Student: Which surface of this Marinobacter IS200 family transposase does the antibody Fv cover?

Target: MPRTQRFCPAGIPQHIVQRGNNRQVIFRGNSDQAFYTNLMKNYAEEHRVSLHAWVLMDNHVHFLATPETDKSISLFMQAIGRRYVRYFNRRYDRTGSLWEGRFPLCQPSCPVGGFA

Starting Fv: VH: EVQLQESGPSLVKPSQTLSLTCSVTGDSITDNLQSWIRKFPGNKLEYMGYIIDDEFIAYHPSLKSRISITRDTSKNQHYLQLSSVTTEDTATYYCANNYPKYWGEGTLVTVSA VL: DIVLTQSPATLSVTPGDSVSLSCRASQSVSSHLHWYQQKSHESPRLLIKYVSKLDSGIPSRFSGSGSGTDFTLSINSVETEDFGMYFCQQDSTPHFTFGGGTKLEIK

In silico complex, binder last:
């Protein structure tokens, strides 16, 4: 067993959840979701993540994604989280963190039984 | 304090390209939204478009084929280009930042033969 | 496109009157409705952000209310410096749009 706290192995689809702290709203309008979606596209490409599905809710997001490398998801989530919080804080005259925890836990998601 | 200043020509001939510069002092444009807005004779405002980062851009649909908004973060400036102008593009042009909280003084641009 | 319809187009009042200006959106803009004042020969000034939050330095005689598609800017006891144009603006959905404006003028 690998000794890693956040194990997102290359090639294995993952279900990722990111929440606002104290269940606060992270998308207050369609333009916030539009900007977040742009970040998703750009950072997924940059950090080698294949996005299969996503849901953007008022106070959290879900991804189904496959990393190309063991670090791809962690780098993707760090990049999107940092850039989005700067956007959100500037737009809504806030300071401080937006996200619950440093960044979300990766949860393994393998819809085909993984005998491999 | 944050200050914005438009610069560029006050008179442009039909079919030419209008080019304006917005110079920003007192804050970095890097993480902010940069906008261009114009006011027509008759007190009507039009949100022409905005840019966040170099890649997230939204334009007014009627301007899509002739408008370009760009920026240079090293100069702390953003730019408007509007091609193929007509007399209907005569307006006071404003640059704005931060959704938009901060506005330039505005510059009147007249399109006339 | 989200169309913002402001009414009335012109409102003539005497200083000291209390007034309300209407902005109606063609679809919900949630709380992403802002109000600007523009006096003659000046740039627009942000008055109220997100329906009801006064911007820094704006007098408390200004207030905003509404939800969904119907919004109101109220001025309690209009002062002579309040005459000018008032615009609502939405930033819920790209591209952003302004209302047609209401001119507040002296009777």
């Amino acid at each position: 067993m690998p000794r890693t706290q956040r194990f997102c192995p290359a090639g294995i689809p993952q279900h990722i959840v990111q929440r606002g702290n104290n269940r606060q709203v992270i998308f207050r309008g369609n333009s916030d979701q539009a900007f977040y979606t742009n970040l998703m596209k750009n950072y997924a490409e940059e950090h080698r993540v294949s996005l299969h599905a996503w849901v953007l809710m008022d106070n959290h997001v879900h991804f189904l994604a496959t990393p190309e490398t063991d670090k791809s998801i962690s780098l993707f989530m760090q990049a999107i989280g940092r850039r989005y919080v700067r956007y959100f804080n500037r737009r809504y005259d806030r300071t401080g963190s937006l996200w619950e925890g440093r960044f979300p836990l990766c949860q393994p998601s393998c819809p085909v039984g993984g005998f491999a | 304090e944050v200050q914005l200043q438009e610069s560029g020509p006050s008179l442009v001939k039909p079919s030419q390209t209008l080019s304006l510069t917005c110079s920003v002092t007192g804050d970095s444009i890097t993480d902010n939204l940069q906008s261009w807005i114009r006011k027509f004779p008759g007190n009507k405002l039009e949100y022409m478009g905005y840019i966040i980062d170099d890649e997230f851009i939204a334009y007014h649909p009627s301007l899509k084929s002739r408008i370009s908004i760009t920026r240079d973060t090293s100069k702390n400036q953003h730019y408007l280009q509007l091609s193929s102008v007509t007399t209907e593009d005569t307006a006071t042009y404003y640059c704005a930042n931060n959704y938009p909280k901060y506005w330039g003084e505005g510059t009147l641009v007249t399109v006339s033969a | 496109d989200i169309v913002l319809t402001q009414s009335p187009a012109t409102l003539s009042v005497t200083p000291g009157d209390s007034v309300s200006l209407s902005c109606r959106a063609s679809q919900s803009v949630s709380s992403h409705l802002h109000w600007y004042q523009q006096k003659s020969h000046e740039s627009p000034r942000l008055l109220i952000k997100y329906v009801s939050k006064l911007d820094s330095g704006i007098p408390s005689r200004f207030s905003g209310s509404g939800s969904g598609t119907d919004f109101t800017l109220s001025i309690n006891s209009v002062e002579t410096e309040d005459f000018g144009m008032y615009f609502c603006q939405q930033d819920s959905t790209p591209h952003f749009t302004f209302g047609g404006g209401t001119k507040l003028e002296i009777k």

Tutor: An arginine-rich patch, spanning the loop and helix from Phe27 to Asn42 and a second stretch from Arg83 to Asp93. HC and LC mark the antibody's heavy and light chains, each numbered sequentially; unmarked residues are the target's. All structures and effects here are computed, not measured.

Student: The first candidate is HC Ile52→Arg/HC Asp53→Ser/HC Tyr99→Phe/LC Ser92→Thr. The original residues contact, respectively, Phe35 and Tyr87, Arg83, Arg90 and Arg91, and Asn30 and Ser31. Is it predicted to bind worse than the start?

Tutor: Yes, far worse, with no reliable binding pose. Removing an acid and adding a positive charge near Arg83 may be responsible.

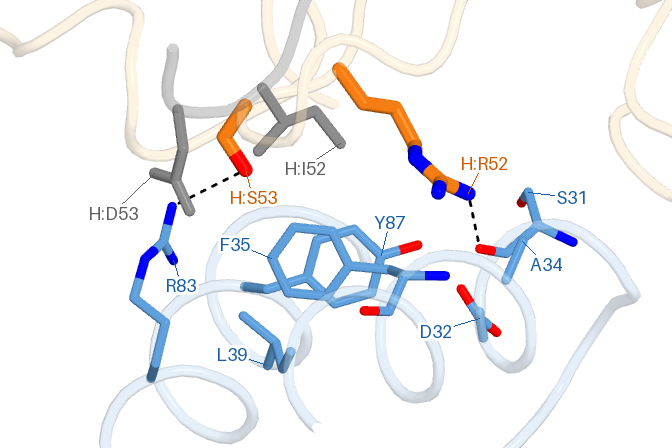
HC Ile52→Arg/HC Asp53→Ser near Phe35, Arg83 and Tyr87, with old side chains gray, new ones orange and target residues blue. These views use one predicted model apiece and draw its polar contacts as dashes; the text follows the consensus of the predictions, so the two can differ.

Student: HC Asp31 and LC Asp91 form salt bridges with Arg86 and Arg91. Does HC Asp31→Tyr/HC Tyr99→Ile/LC Asp91→Leu reduce predicted affinity?

Tutor: Yes, sharply, and again the pose is uncertain. Losing two acids and a ring against these arginines probably costs too much.

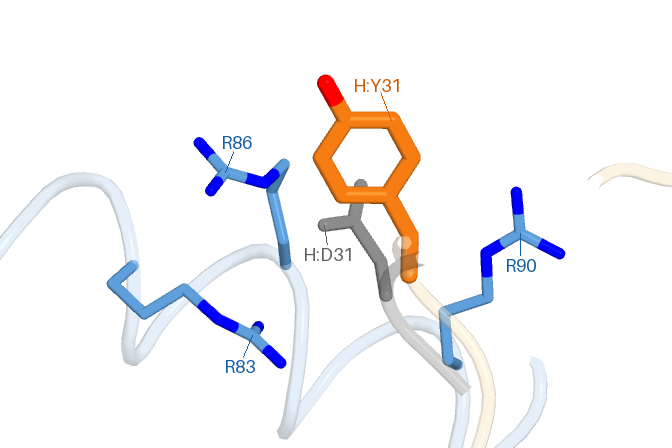
HC Asp31→Tyr laid onto the earlier design's pose, beside Arg83, Arg86 and Arg90.

Student: HC Tyr99 lies against Arg90 and Arg91, and LC Ser92 hydrogen-bonds to Asn30 and Ser31. With HC Tyr99→Phe/LC Ser92→Phe, is predicted binding stronger or weaker?

Tutor: Stronger, making this the running best. HC Phe99 rests against Tyr87 and Arg91. LC Phe92 keeps the backbone bonds and covers Gly29 and Asn30, where glycine's missing side chain plausibly leaves room for a ring. Either change could supply the gain.

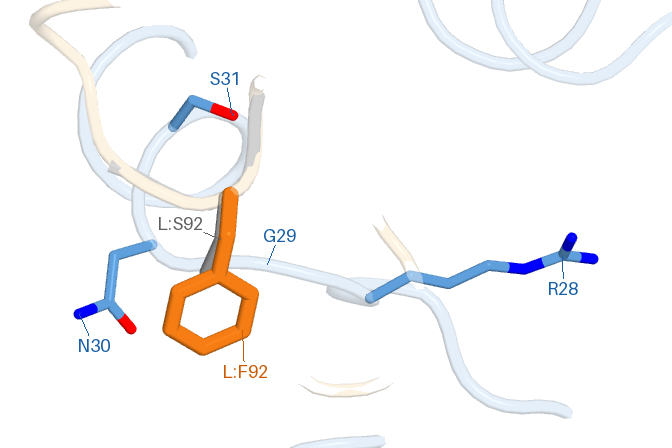
LC Ser92→Phe beside Gly29, Asn30 and Ser31.

Student: HC Phe99→Ile/LC Phe92→Leu replaces both those rings. Is it predicted to be worse than the running best?

Tutor: Yes, much worse. HC Ile99 loses Tyr87, and LC Leu92 no longer packs against Asn30. Flat rings seem to cover these surfaces better than branched side chains.

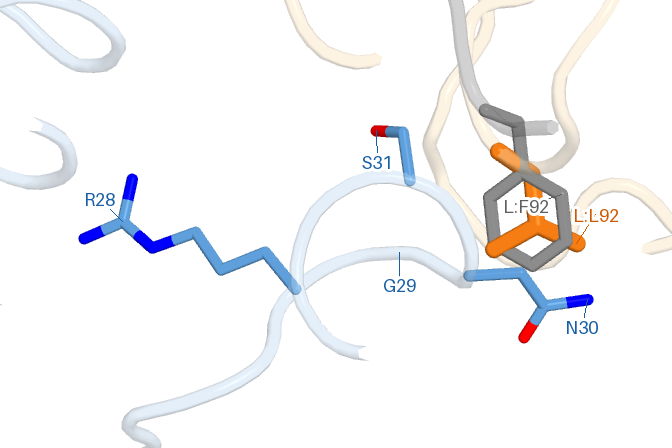
LC Phe92→Leu beside Gly29, Asn30 and Ser31.

Student: HC Glu55 hydrogen-bonds to Asn42, while HC Ala58 and LC Ser30 make no lasting contact. Does HC Glu55→Arg/HC Ala58→Val/LC Ser30→Arg reduce predicted affinity?

Tutor: No, it raises it, and all three changes carry forward. HC Arg55 lies along Asn42, makes a backbone hydrogen bond with Asn38 and reaches Glu46 for a salt bridge. It is the likeliest contributor, since HC Val58 stays clear and LC Arg30 only grazes Arg28 and Asp58.

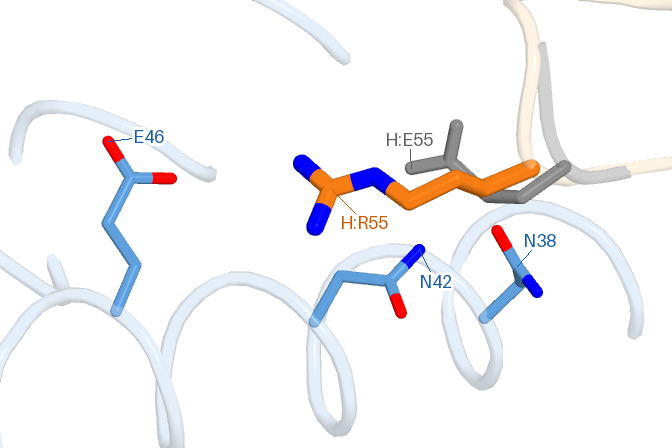
HC Glu55→Arg with Asn38, Asn42 and Glu46.

Student: Next is HC Ile52→Leu/HC Phe56→Trp/LC Phe92→Pro/LC Thr93→Glu. HC Ile52 contacts Phe35 and Tyr87; HC Phe56 covers Ala34, Phe35 and Asn38; the LC pair sits by Asn30. Stronger or weaker in the prediction?

Tutor: Far weaker. Both HC replacements keep their packing partners and LC Glu93 bonds to Asn30, but LC Pro92 gives up the packing over Gly29 and Asn30. That lost ring is a plausible cause.

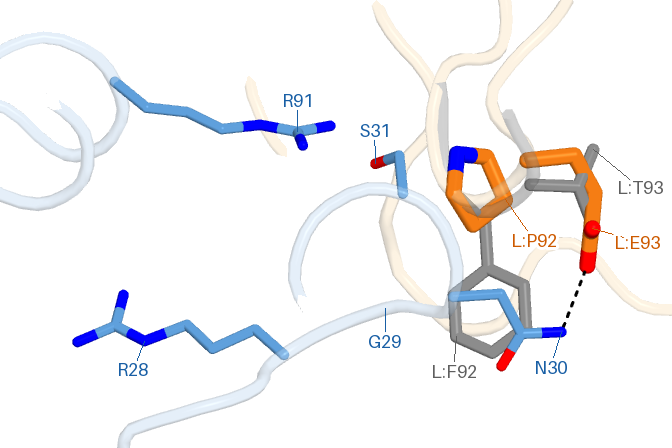
LC Phe92→Pro/LC Thr93→Glu near Gly29, Asn30 and Ser31.

Student: Consider HC Asn32→Glu/HC Phe56→Met/LC His32→Phe/LC Asp91→Asn. HC Asn32 bonds to Arg90, HC Phe56 covers Phe35, LC His32 touches Arg28 and bonds to Tyr92, and LC Asp91 pairs with Arg91. Is predicted binding worse?

Tutor: Yes, far worse, without a dependable pose. Disturbing neighboring polar contacts at Arg91 and Tyr92 might explain it, but no single change can be blamed.

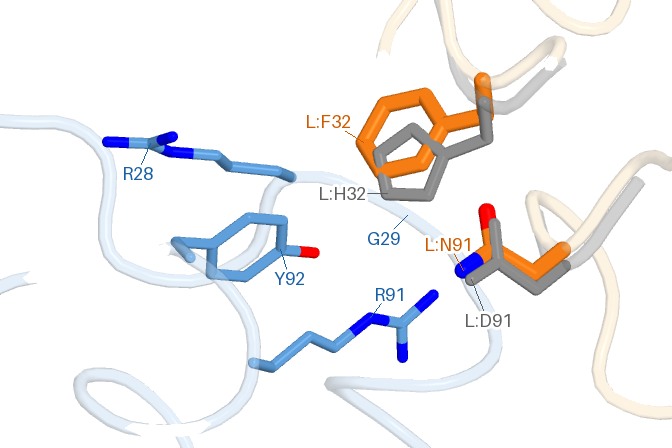
LC His32→Phe/LC Asp91→Asn near Arg28, Arg91 and Tyr92.

Student: HC Asp27 pairs with Arg90, and LC His32 sits between Arg28 and Tyr92. Does HC Asp27→Trp/LC His32→Trp reduce predicted affinity?

Tutor: Yes, greatly. HC Trp27 packs against Arg90 without the salt bridge. LC Trp32 contacts Arg28 and Gly29 but loses Tyr92, and several contacts with Arg91 disappear despite new bonds nearby. The bulk may shift the interface.

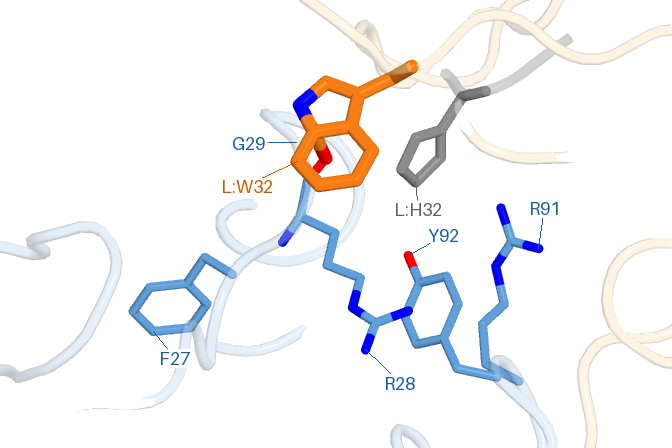
LC His32→Trp among Arg28, Gly29, Arg91 and Tyr92.

Student: Now HC Phe56→Met/LC Lys49→Arg/LC Tyr50→Phe/LC Phe92→His. LC Lys49 brushes Asp93, LC Tyr50 contacts Tyr92 and bonds to Arg91's backbone, and the phenylalanines cover Phe35 and Gly29, respectively. Is predicted binding stronger or weaker?

Tutor: Neither; about equal, so the running best stays. HC Met56 and LC His92 preserve the packing, and LC Arg49 just grazes Arg91. LC Phe50 keeps Tyr92 but drops the hydrogen bond, which appears dispensable.

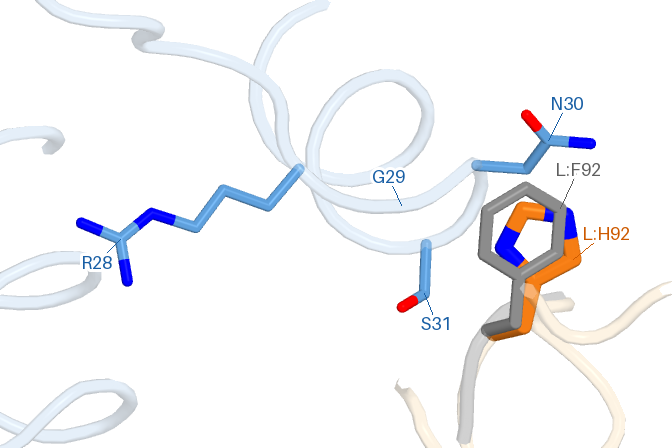
LC Phe92→His beside Gly29, Asn30 and Ser31.

Student: HC Phe56→Tyr/LC Phe92→Tyr adds hydroxyls to the rings over Phe35 and Gly29. Is it predicted to bind worse?

Tutor: No, they're comparable, and it isn't kept. Both rings retain their partners. LC Tyr92 adds a hydrogen bond to Asn30, perhaps worth little where water competes.

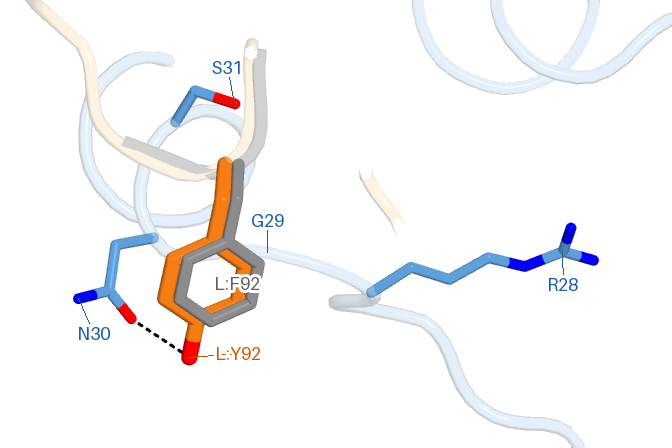
LC Phe92→Tyr beside Gly29, Asn30 and Ser31.

Student: HC Phe56→Tyr/LC His32→Asn/LC Phe92→Tyr also replaces the histidine touching Arg28 and Tyr92. Does it reduce predicted affinity?

Tutor: No, it leaves it about as is. LC Asn32 only skims Arg28, Arg91 and Tyr92, while LC Arg30 gains a salt bridge with Asp58. Set beside the previous candidate, this suggests the histidine is replaceable.

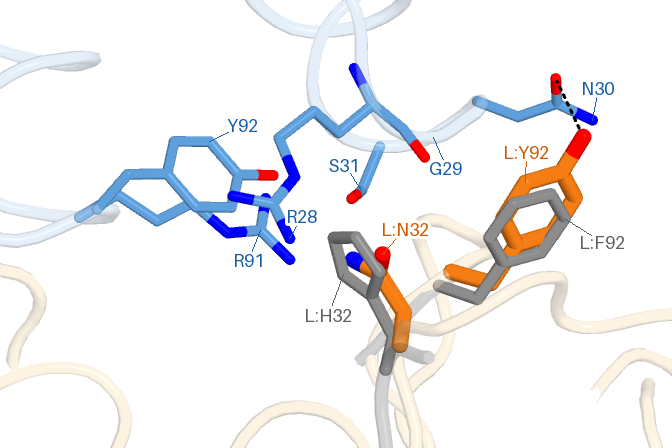
LC Phe92→Tyr/LC His32→Asn near Arg28, Asn30 and Tyr92.

Student: Take HC Phe99→Tyr/LC Asp91→Thr/LC Thr93→Val/LC Pro94→Glu. The first two positions grip Arg91, LC Thr93 brushes Asn30 and Ser31, and LC Pro94 rests on Ser31 and Ala34. Is predicted binding stronger or weaker?

Tutor: Neither, so nothing carries forward. HC Tyr99 loses Tyr87, LC Val93 stays peripheral and LC Glu94 keeps Ala34. LC Thr91 retains the backbone bonds and hydrogen-bonds to Arg91, apparently standing in for the salt bridge.

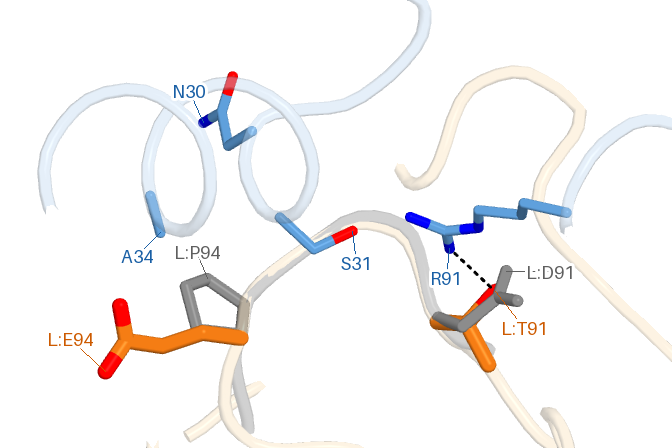
LC Asp91→Thr/LC Pro94→Glu near Ser31, Ala34 and Arg91.

Student: HC Asn32→Glu/LC Phe92→Ser/LC Thr93→Ser alters one contact with Arg90 and two around Asn30. Is it predicted to be worse than the running best?

Tutor: Yes, worse. HC Glu32 gains a salt bridge with Arg90, and LC Ser93 hardly reaches Ser31. LC Ser92 keeps its backbone bonds but uncovers Gly29 and Asn30, again pointing to the ring's value.

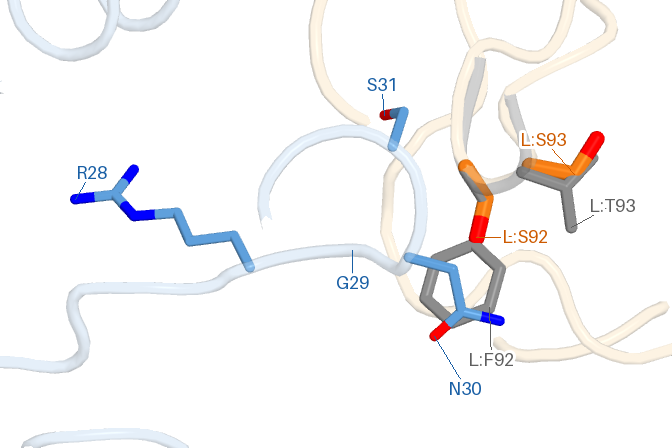
LC Phe92→Ser/LC Thr93→Ser near Gly29, Asn30 and Ser31.

Student: HC Ile52 and HC Phe56 share Phe35, while LC Ser31 and LC His95 have no regular partner. Does HC Ile52→Leu/HC Phe56→Tyr/LC Ser31→Asp/LC His95→Glu reduce predicted affinity?

Tutor: No, it raises it, giving a new running best. LC Asp31 forms a salt bridge with Arg28, and HC Leu52 adds a backbone hydrogen bond with Arg83. HC Tyr56 packs as before, and LC Glu95 stays clear. Extra negative charge plausibly suits this basic surface, though no change is isolated.

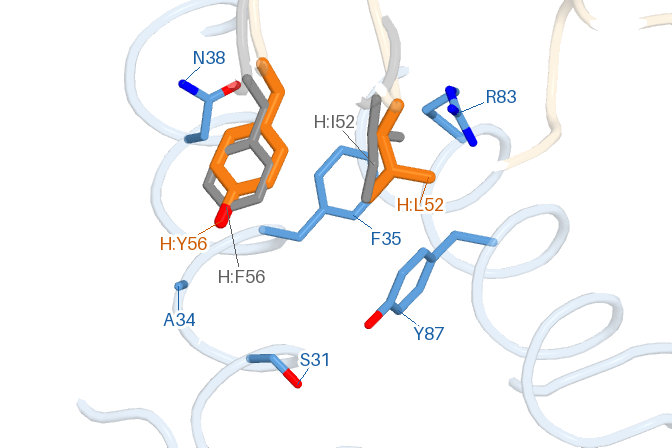
HC Phe56→Tyr/HC Ile52→Leu around Phe35, Asn38, Arg83 and Tyr87.

Student: LC His32 and LC Tyr50 both touch Tyr92, along with Arg28 and Arg91, respectively. With LC His32→Leu/LC Tyr50→Glu, is predicted binding stronger or weaker?

Tutor: About equal, and it isn't adopted. Both leave Tyr92 and pack against Arg28, where LC Glu50 adds a salt bridge. The gains and losses may cancel.

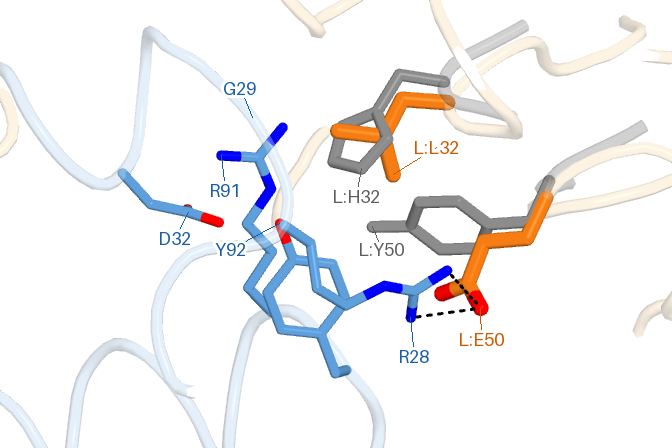
LC His32→Leu/LC Tyr50→Glu near Arg28, Arg91 and Tyr92.

Student: HC Tyr56 covers Ala34, Phe35 and Asn38, HC Phe99 meets Tyr87 and Arg91, and LC Phe96 brushes Ser31. Is HC Tyr56→Arg/HC Phe99→Trp/LC Phe96→His predicted to bind worse?

Tutor: No, they're comparable. HC Arg56 covers the same residues, presumably using its long carbon chain. HC Trp99 adds Arg90, and LC His96 loses touch with the target.

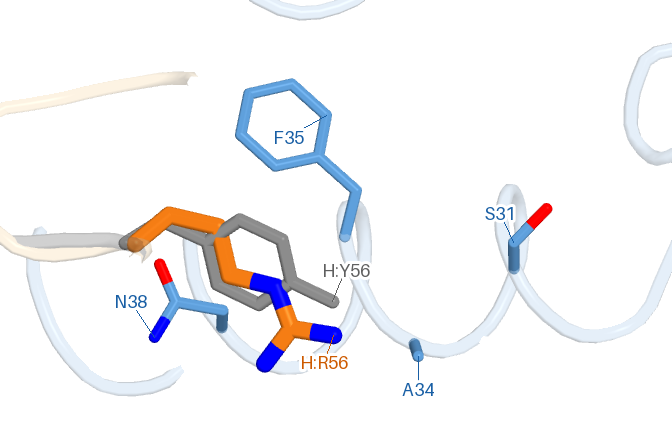
HC Tyr56→Arg over Ala34, Phe35 and Asn38.

Student: Which design comes out best overall?

Tutor: The one completed by HC Ile52→Leu/HC Phe56→Tyr/LC Ser31→Asp/LC His95→Glu. It also carries HC Glu55→Arg/HC Ala58→Val/HC Tyr99→Phe/LC Ser30→Arg/LC Ser92→Phe. It has a confidently modelled interface and is predicted to bind far better than the start.

Final Fv: VH: EVQLQESGPSLVKPSQTLSLTCSVTGDSITDNLQSWIRKFPGNKLEYMGYILDDRYIVYHPSLKSRISITRDTSKNQHYLQLSSVTTEDTATYYCANNFPKYWGEGTLVTVSA VL: DIVLTQSPATLSVTPGDSVSLSCRASQSVRDHLHWYQQKSHESPRLLIKYVSKLDSGIPSRFSGSGSGTDFTLSINSVETEDFGMYFCQQDFTPEFTFGGGTKLEIK

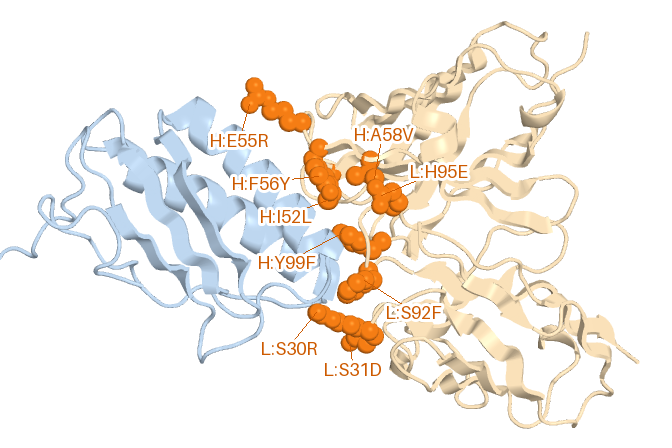
The whole final complex, with the target pale blue, the binder pale orange and side chains that differ from the start as orange spheres.

Student: So what does this target want from a binder?

Tutor: The predictions favor aromatic rings at LC 92, over Gly29 and Asn30, and at HC 99, against Tyr87 and Arg91. They favor acids facing the arginines: HC Asp27 for Arg90, HC Asp31 for Arg86, HC Asp53 for Arg83 and LC Asp31 for Arg28. LC 91 suits aspartate or threonine, bonding to Arg91.

Around Phe35, they favor a branched hydrophobic residue at HC 52, while HC 56 accepts phenylalanine, tyrosine, methionine or arginine. Arginine also fits at HC 55, toward Asn42.

They argue against losing either key ring, stripping acids from the HC loops facing the arginines, or putting phenylalanine or tryptophan at LC 32. Since the changes come in groups, each preference remains an inference.